# Mutating a minibinder against bacterial thioredoxin

The target was a bacterial thioredoxin, a member of a family of small proteins that carry out thiol–disulfide exchange.

Target sequence: MLKDFVQEEFDTDIKKGVVLLDFYSKTCGPCKMLAFILQDIEKTMGDQVKIIKIPFEENASLVCEYQVEGYPTLIVLKNGKEVNRKSGLQQKPVIIKMIEEA

Starting sequence of the 90-residue minibinder: MSLLEKFRELLRQYGLDNEEAIDLLERFLDFMEKDFFSAEELSSEFFYMLLYMVAGIQYNEIEFSEEEKEKIREIAEKMKEIIEEYMAER

Predicted starting complex, target first:
Amino acid sequence: MLKDFVQEEFDTDIKKGVVLLDFYSKTCGPCKMLAFILQDIEKTMGDQVKIIKIPFEENASLVCEYQVEGYPTLIVLKNGKEVNRKSGLQQKPVIIKMIEEA
Amino acid sequence: MSLLEKFRELLRQYGLDNEEAIDLLERFLDFMEKDFFSAEELSSEFFYMLLYMVAGIQYNEIEFSEEEKEKIREIAEKMKEIIEEYMAER
Repeated sequence: MLKDFVQEEFDTDIKKGVVLLDFYSKTCGPCKMLAFILQDIEKTMGDQVKIIKIPFEENASLVCEYQVEGYPTLIVLKNGKEVNRKSGLQQKPVIIKMIEEA
Repeated sequence: MSLLEKFRELLRQYGLDNEEAIDLLERFLDFMEKDFFSAEELSSEFFYMLLYMVAGIQYNEIEFSEEEKEKIREIAEKMKEIIEEYMAER
């Protein structure tokens, strides 16, 4: 599953399973390429991961909570708990490995 | 020739044109159109990342040697040249 961040749904969304958070900027070229890569990953792994896209411009409190320092930033949660993160644009195999190791 | 046709021909020249690889290219071009990418956002690094995925699909591979990566970078430069010429004509 690939979805945009919805504040009212977020706590439920992250509670169980593997969740990939994508903290991104709307004006960032690398962020746009990552968005395409995540769409492609969802086609084959959508049953294994819930991907939540979080624009930093509208979500300062969440950016602070997760201590996000750059964009894009990928954070993997397992049952609501952070287990890995990477900053910057990542190639598809790296992202797949992050999901599978969770 | 359309942008799609120019990119398909480039992929065919390098043997990156199986059905699934071309499907990825088409999905990318649709994505690019919807998000209003500027020419400056479409760097050689951007196309390198796209072509890395295309080659992965074509050869069913996750990793490439440094020699293969350099070939992928060569193709990415050509793709960037194509889009720069295309946008300059518009």

The site lay mainly along a target helix bearing the nonpolar Met33, Ala35, Phe36 and Ile37, the polar Gln39, and the charged Lys32, Asp40 and Lys43. Target Leu89 and Gln91, in a loop, and Pro93, in another helix, lay alongside. The binder faced this surface with its second and third helices and adjoining loops.

All structures and binding outcomes described here were computed by a structure prediction model, and none was measured. Each mutant was made from the best design so far, called the incumbent, and compared with it.

## 1. F28M and L50V

Binder Phe28, in helix 2, rested against target Phe36, while binder Leu50, in helix 3, only grazed target Met33 and Phe36. With F28M and L50V together, computed binding went down, and the starting design remained the incumbent.

The mutant could not be placed reliably on the target. Removing a ring and shortening a nearby side chain may have left target Phe36 poorly covered, although the two effects could not be separated.

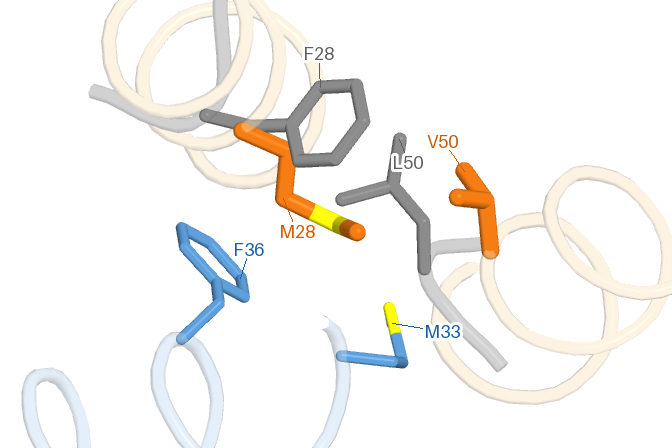
F28M and L50V near target Met33 and Phe36, with old side chains in gray, new ones in orange and target residues in blue. Here and below, any dashes link polar atoms that lie close in one sampled model; some don't hold up in repeat predictions, and the text doesn't count them.

## 2. L50F and I62E

L50F enlarged the leucine that grazed target Met33 and Phe36, and I62E put an acid in place of a loop isoleucine lying against target Pro93. Computed binding went up sharply, and this mutant became the incumbent.

Binder Phe50 packed against target Phe36, binder Glu62 kept the proline contact, and binder Asp35 gained a salt bridge to target Lys32. The larger ring plausibly filled space that leucine had left open, but neither mutation was tested alone.

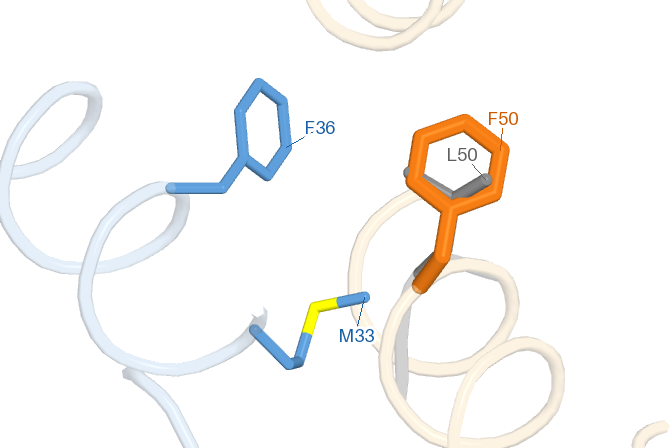
L50F beside target Met33 and Phe36.

## 3. F31D and F46W

In the incumbent, Phe31 of helix 2 lay across target Lys32, Ala35 and Phe36, and Phe46 of helix 3 met target Met33. Introducing F31D and F46W sent computed binding far down, so the pair was dropped.

No dependable bound arrangement emerged. Aspartate would have had to shed water to sit on a largely nonpolar patch, and tryptophan may have been too bulky beside the methionine. Either could have caused the loss.

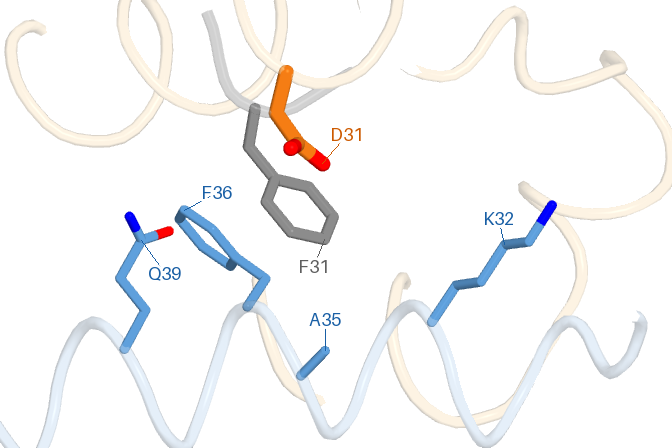
F31D, laid onto the incumbent's pose, with target Lys32, Ala35, Phe36 and Gln39.

## 4. L24M and F37Q

L24M changed a helix 2 leucine that touched target Phe36, and F37Q changed a loop phenylalanine that leaned on target Lys32. Computed binding went down steeply, and the incumbent stayed.

The predicted complex was too uncertain to show new contacts. Lysine has a long hydrocarbon stem beneath its charge, which a ring probably covered better than glutamine could. The more flexible methionine may have added a cost.

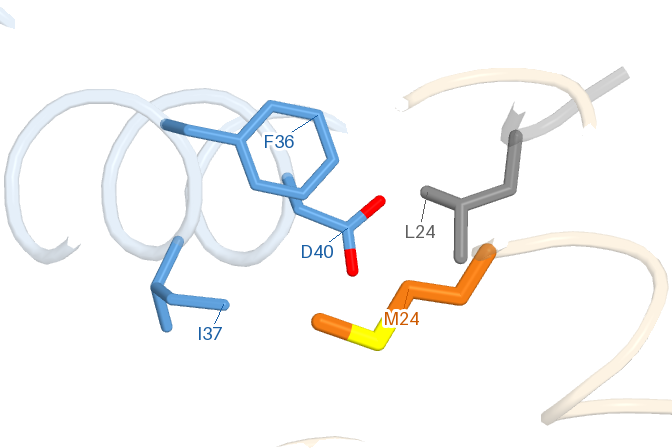
L24M near target Phe36, Ile37 and Asp40.

## 5. E41N

Binder Glu41, in a loop, sat against target Gly29 and Lys32 and formed a salt bridge with the lysine. E41N alone drove computed binding down by a wide margin and was not kept.

Asn41 still touched the lysine, but without the salt bridge or the glycine contact. Target Lys32 also lost its packing with binder Phe31 and a hydrogen bond to the backbone of the binder's own Phe36, while binder Arg27 stopped packing against target Lys43. These wider losses suggested that glutamate's charge and reach helped hold the whole loop region in place.

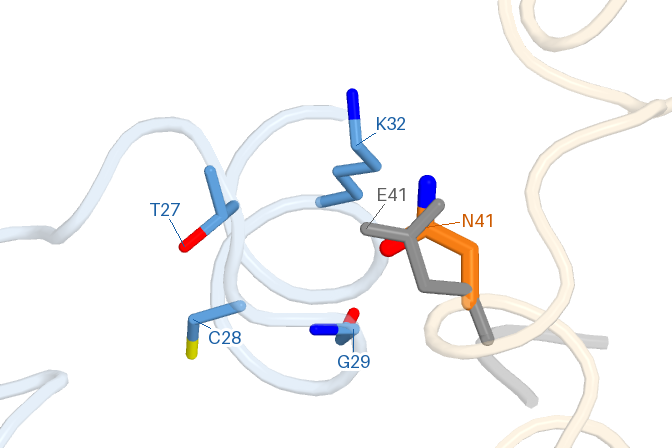
E41N with target Thr27, Cys28, Gly29 and Lys32.

## 6. F28Y

F28Y added a hydroxyl to a helix 2 ring that, in the incumbent, contacted target Met33 and Phe36. Computed binding went far down, and phenylalanine was retained.

The mutant had no trustworthy docked position. A buried hydroxyl needs both room and a hydrogen-bond partner, and these nonpolar neighbours may have offered neither.

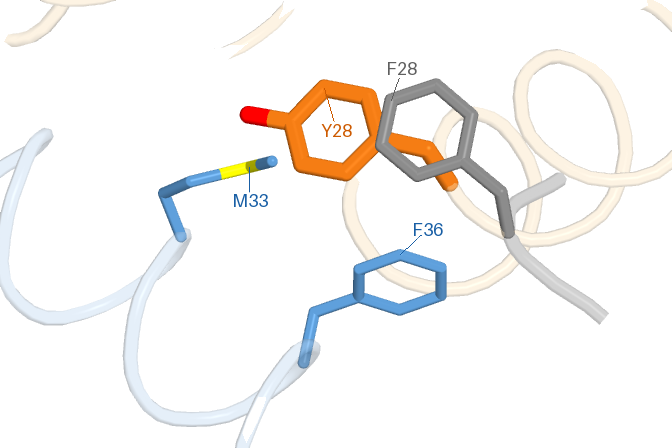
F28Y beside target Met33 and Phe36.

## 7. F31V

F31V put a small, branched side chain where the binder's ring had spanned target Lys32, Ala35 and Phe36. The mutation took computed binding down heavily and was discarded.

New contacts could not be assigned with confidence. Since valine is also nonpolar, hydrophobicity alone seemed insufficient here. The position probably needed the ring's breadth, and valine's weaker preference for helices may have mattered too.

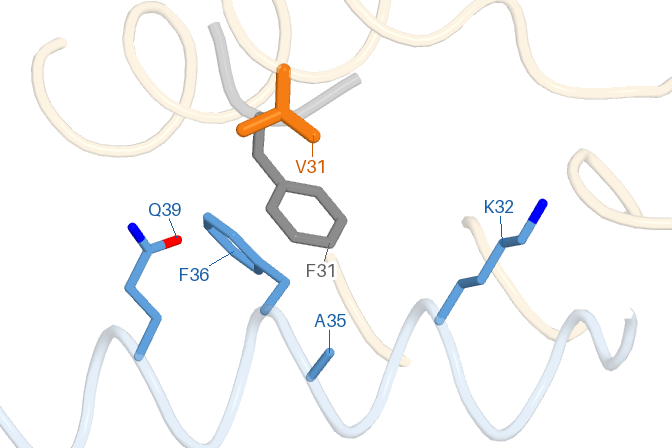
F31V, overlaid on the incumbent's pose, with target Lys32, Ala35, Phe36 and Gln39.

## 8. L24V and E63K

L24V shortened the leucine resting on target Phe36, while E63K reversed the charge of a loop residue that just brushed target Lys97. Computed binding went down greatly, leaving the incumbent in place.

The prediction gave no reliable complex. Valine may have fallen short of the target's ring, and the new lysine may have repelled target Lys97, but their shares in the loss were unknown.

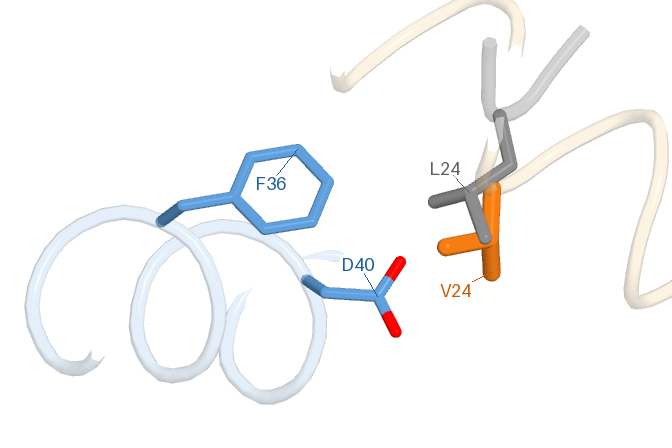
L24V near target Phe36 and Asp40.

## 9. F37K

F37K replaced the loop ring lying against target Lys32 with a lysine. Down went computed binding, by a large amount, and the incumbent stood.

Binder Lys37 made no lasting contact with the target. Binder Phe36 now packed against target Lys32 but lost its backbone hydrogen bond to it. The binder's Asp35 salt bridge also disappeared, as did the contact between its Glu41 and target Gly29. Trading a nonpolar cover for a like charge probably rearranged the loop.

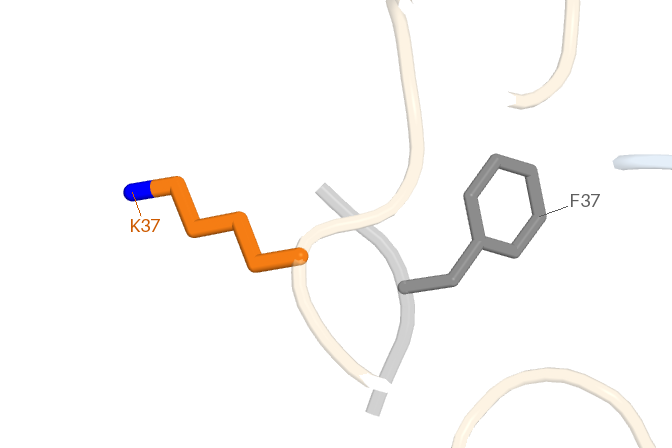
F37K, with the old binder laid onto the new pose and no target residue close enough to draw.

## 10. F50L and M53Y

F50L restored the original leucine at a position facing target Phe36. M53Y altered a helix 3 methionine that reached target Phe36, Ile37 and Asp40. Together they brought computed binding far down, and neither was carried forward.

The mutant's placement was uncertain. Reversing L50F may have surrendered some of the earlier gain, and a rigid tyrosine may not have fitted where methionine could bend.

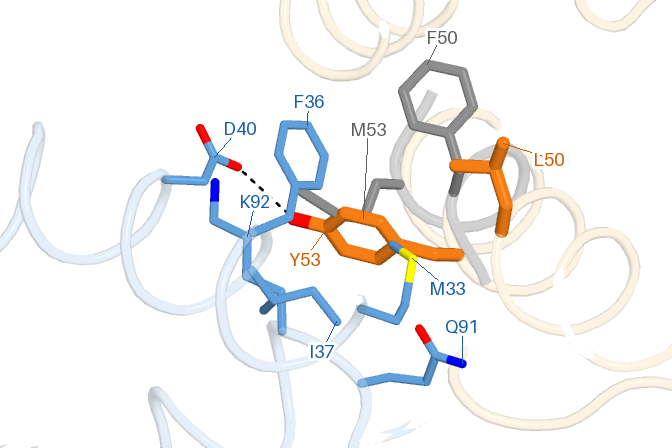
M53Y and F50L with target Met33, Phe36, Ile37, Asp40, Gln91 and Lys92.

## 11. F31E and M53A

Binder Phe31 and Met53 both touched target Phe36, the former also reaching target Lys32 and Ala35, the latter Ile37 and Asp40. With F31E and M53A, computed binding went down sharply, so the incumbent was unchanged.

No convincing interface was predicted. Both mutations removed nonpolar surface from around the target's ring. Given the result of F31V, losing binder Phe31 could have been enough by itself.

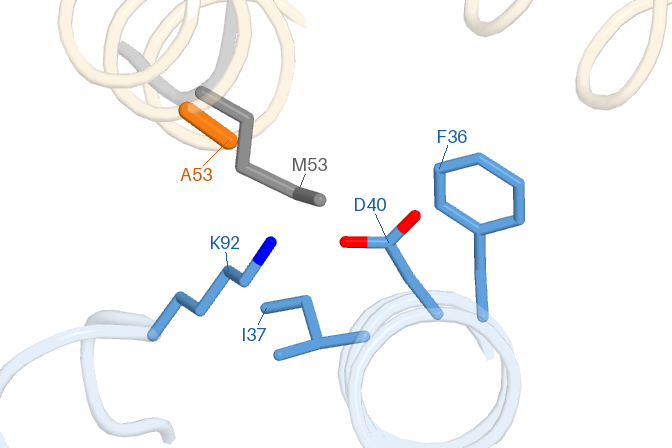
M53A, laid onto the incumbent's pose, with target Phe36, Ile37, Asp40 and Lys92.

## 12. M49K and M53F

M49K changed the helix 3 methionine nestled against target Met33, Leu89 and Gln91. One turn along, M53F changed the one against target Phe36, Ile37 and Asp40. Computed binding went a long way down, and the mutant was set aside.

Its contacts could not be read reliably. Lysine may have brought a charge too close to nonpolar side chains, while phenylalanine, like tyrosine before it, may have crowded the target helix.

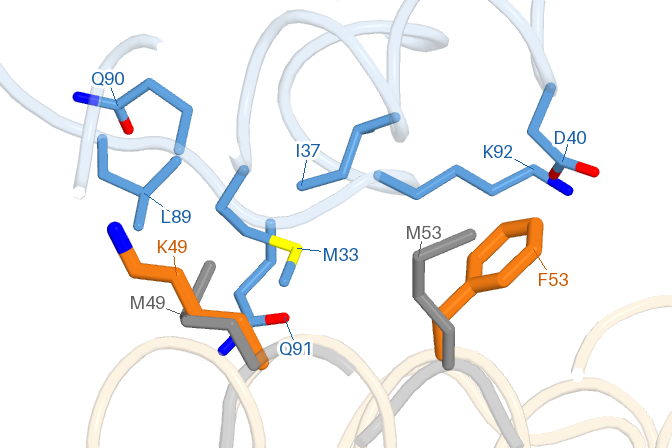
M53F and M49K, overlaid on the incumbent's pose, with target residues including Met33, Ile37, Asp40, Leu89 and Gln91.

## 13. F31E and M53S

F31E again replaced the ring over target Lys32, Ala35 and Phe36, now paired with M53S at the position touching target Phe36, Ile37 and Asp40. This combination pushed computed binding far down, and the incumbent held.

The binding geometry was again unresolved. Serine, like alanine, probably left a gap, but because both mutants carried F31E, neither established what binder position 53 could tolerate alone.

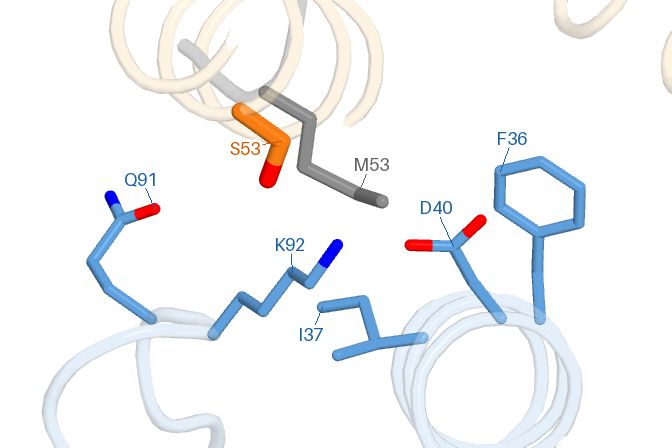
M53S, laid onto the incumbent's pose, with target Phe36, Ile37, Asp40, Gln91 and Lys92.

## 14. Y48R

Binder Tyr48, in helix 3, made only glancing contact with target Gln91. With Y48R, computed binding went up, and the mutant took over as incumbent.

Arg48 had no persistent contact with the target, so the contacts did not explain the gain. One possibility was that arginine, which favors helices and is well solvated, better suited this peripheral position.

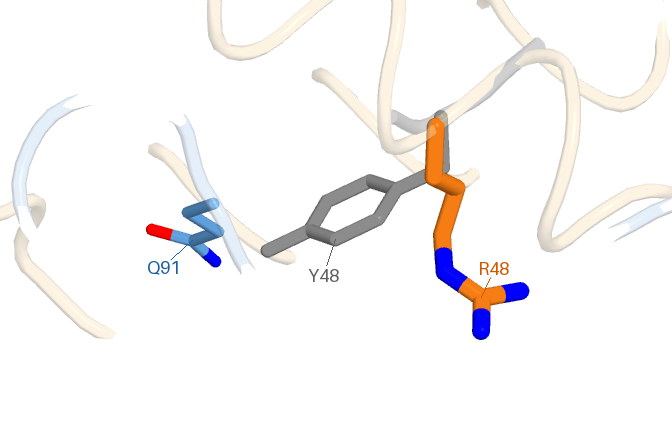
Y48R near target Gln91.

## 15. F46T and Y52Q

F46T and Y52Q replaced helix 3 rings that lay against target Met33 and Gln91, respectively. Computed binding went down steeply, and both mutations were rejected.

Binder Gln52 formed a hydrogen bond to target Gln91, but binder Thr46 scarcely reached the methionine. Target Lys32 also lost its packing and salt bridge with binder Asp35 and its hydrogen bond to the backbone of binder Phe36. The new polar bond apparently did not repay these losses, though neither mutation could be blamed alone.

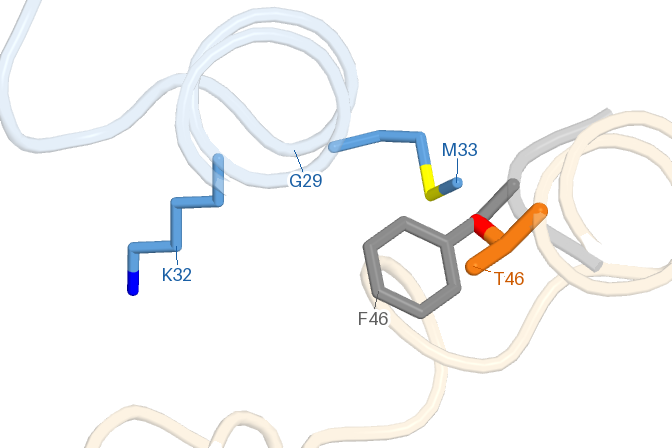
F46T with target Gly29, Lys32 and Met33.

## 16. D35Q and M49N

D35Q neutralized a loop aspartate that packed against target Lys32 and formed a salt bridge with it. M49N placed an amide where methionine had touched target Met33, Leu89 and Gln91. Computed binding went up, and both mutations were kept.

Binder Gln35 only skimmed the lysine. Binder Asn49 still packed against target Met33 and Leu89 and now hydrogen-bonded to Gln91, while binder Glu41 gained a hydrogen bond to the backbone of target Cys28. These bonds may have outweighed the lost salt bridge, but the credit belonged to the pair.

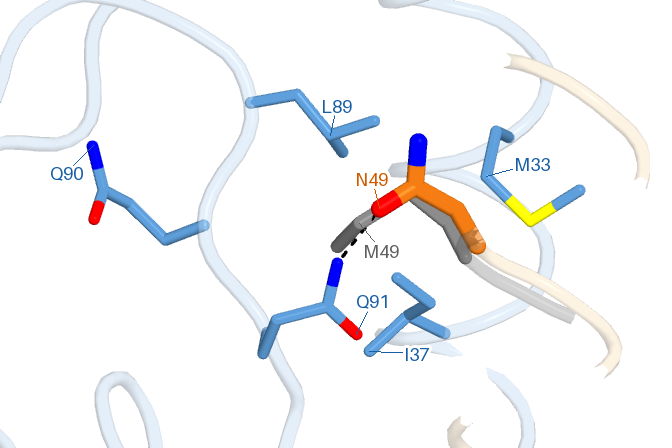
M49N with target Met33, Ile37, Leu89, Gln90 and Gln91.

## The resulting design

Mutant 16 was the best overall. It carried D35Q, Y48R, M49N, L50F and I62E, and its computed binding was far above that of the start, with a confidently predicted interface.

Final sequence: MSLLEKFRELLRQYGLDNEEAIDLLERFLDFMEKQFFSAEELSSEFFRNFLYMVAGIQYNEEEFSEEEKEKIREIAEKMKEIIEEYMAER

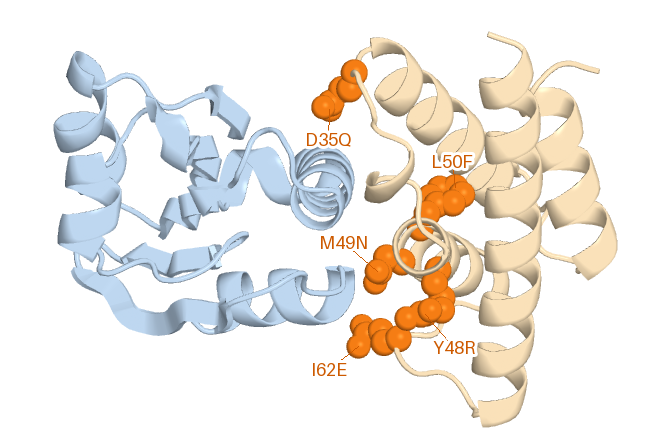
The whole final complex, with the target in pale blue, the binder in pale orange and side chains that differ from the start as orange spheres.

## What this target wants from a binder

The predictions favored a close-fitting nonpolar surface over target Met33 and Phe36, supplied by binder Leu24, Phe28, Phe31, Phe46, Phe50 and Met53. The case for phenylalanine was clearest at positions 28 and 31, where single mutations were costly. Support for the others, and for binder Tyr52 against target Gln91, came only from paired mutations.

Around target Lys32, they favored a ring at binder position 37 and a glutamate at 41, whereas the acid at 35 was dispensable alongside M49N. Toward the edge of the site, the preferred binder had arginine at 48, a neutral amide at 49 bonding to target Gln91, and glutamate at 62 beside target Pro93.

The predictions argued against shrinking the central nonpolar side chains, adding a hydroxyl at binder position 28, or placing a positive charge next to target Lys32. Less certainly, they also disfavored an acid at binder position 31, tryptophan at 46, lysine at 49 and an aromatic ring at 53.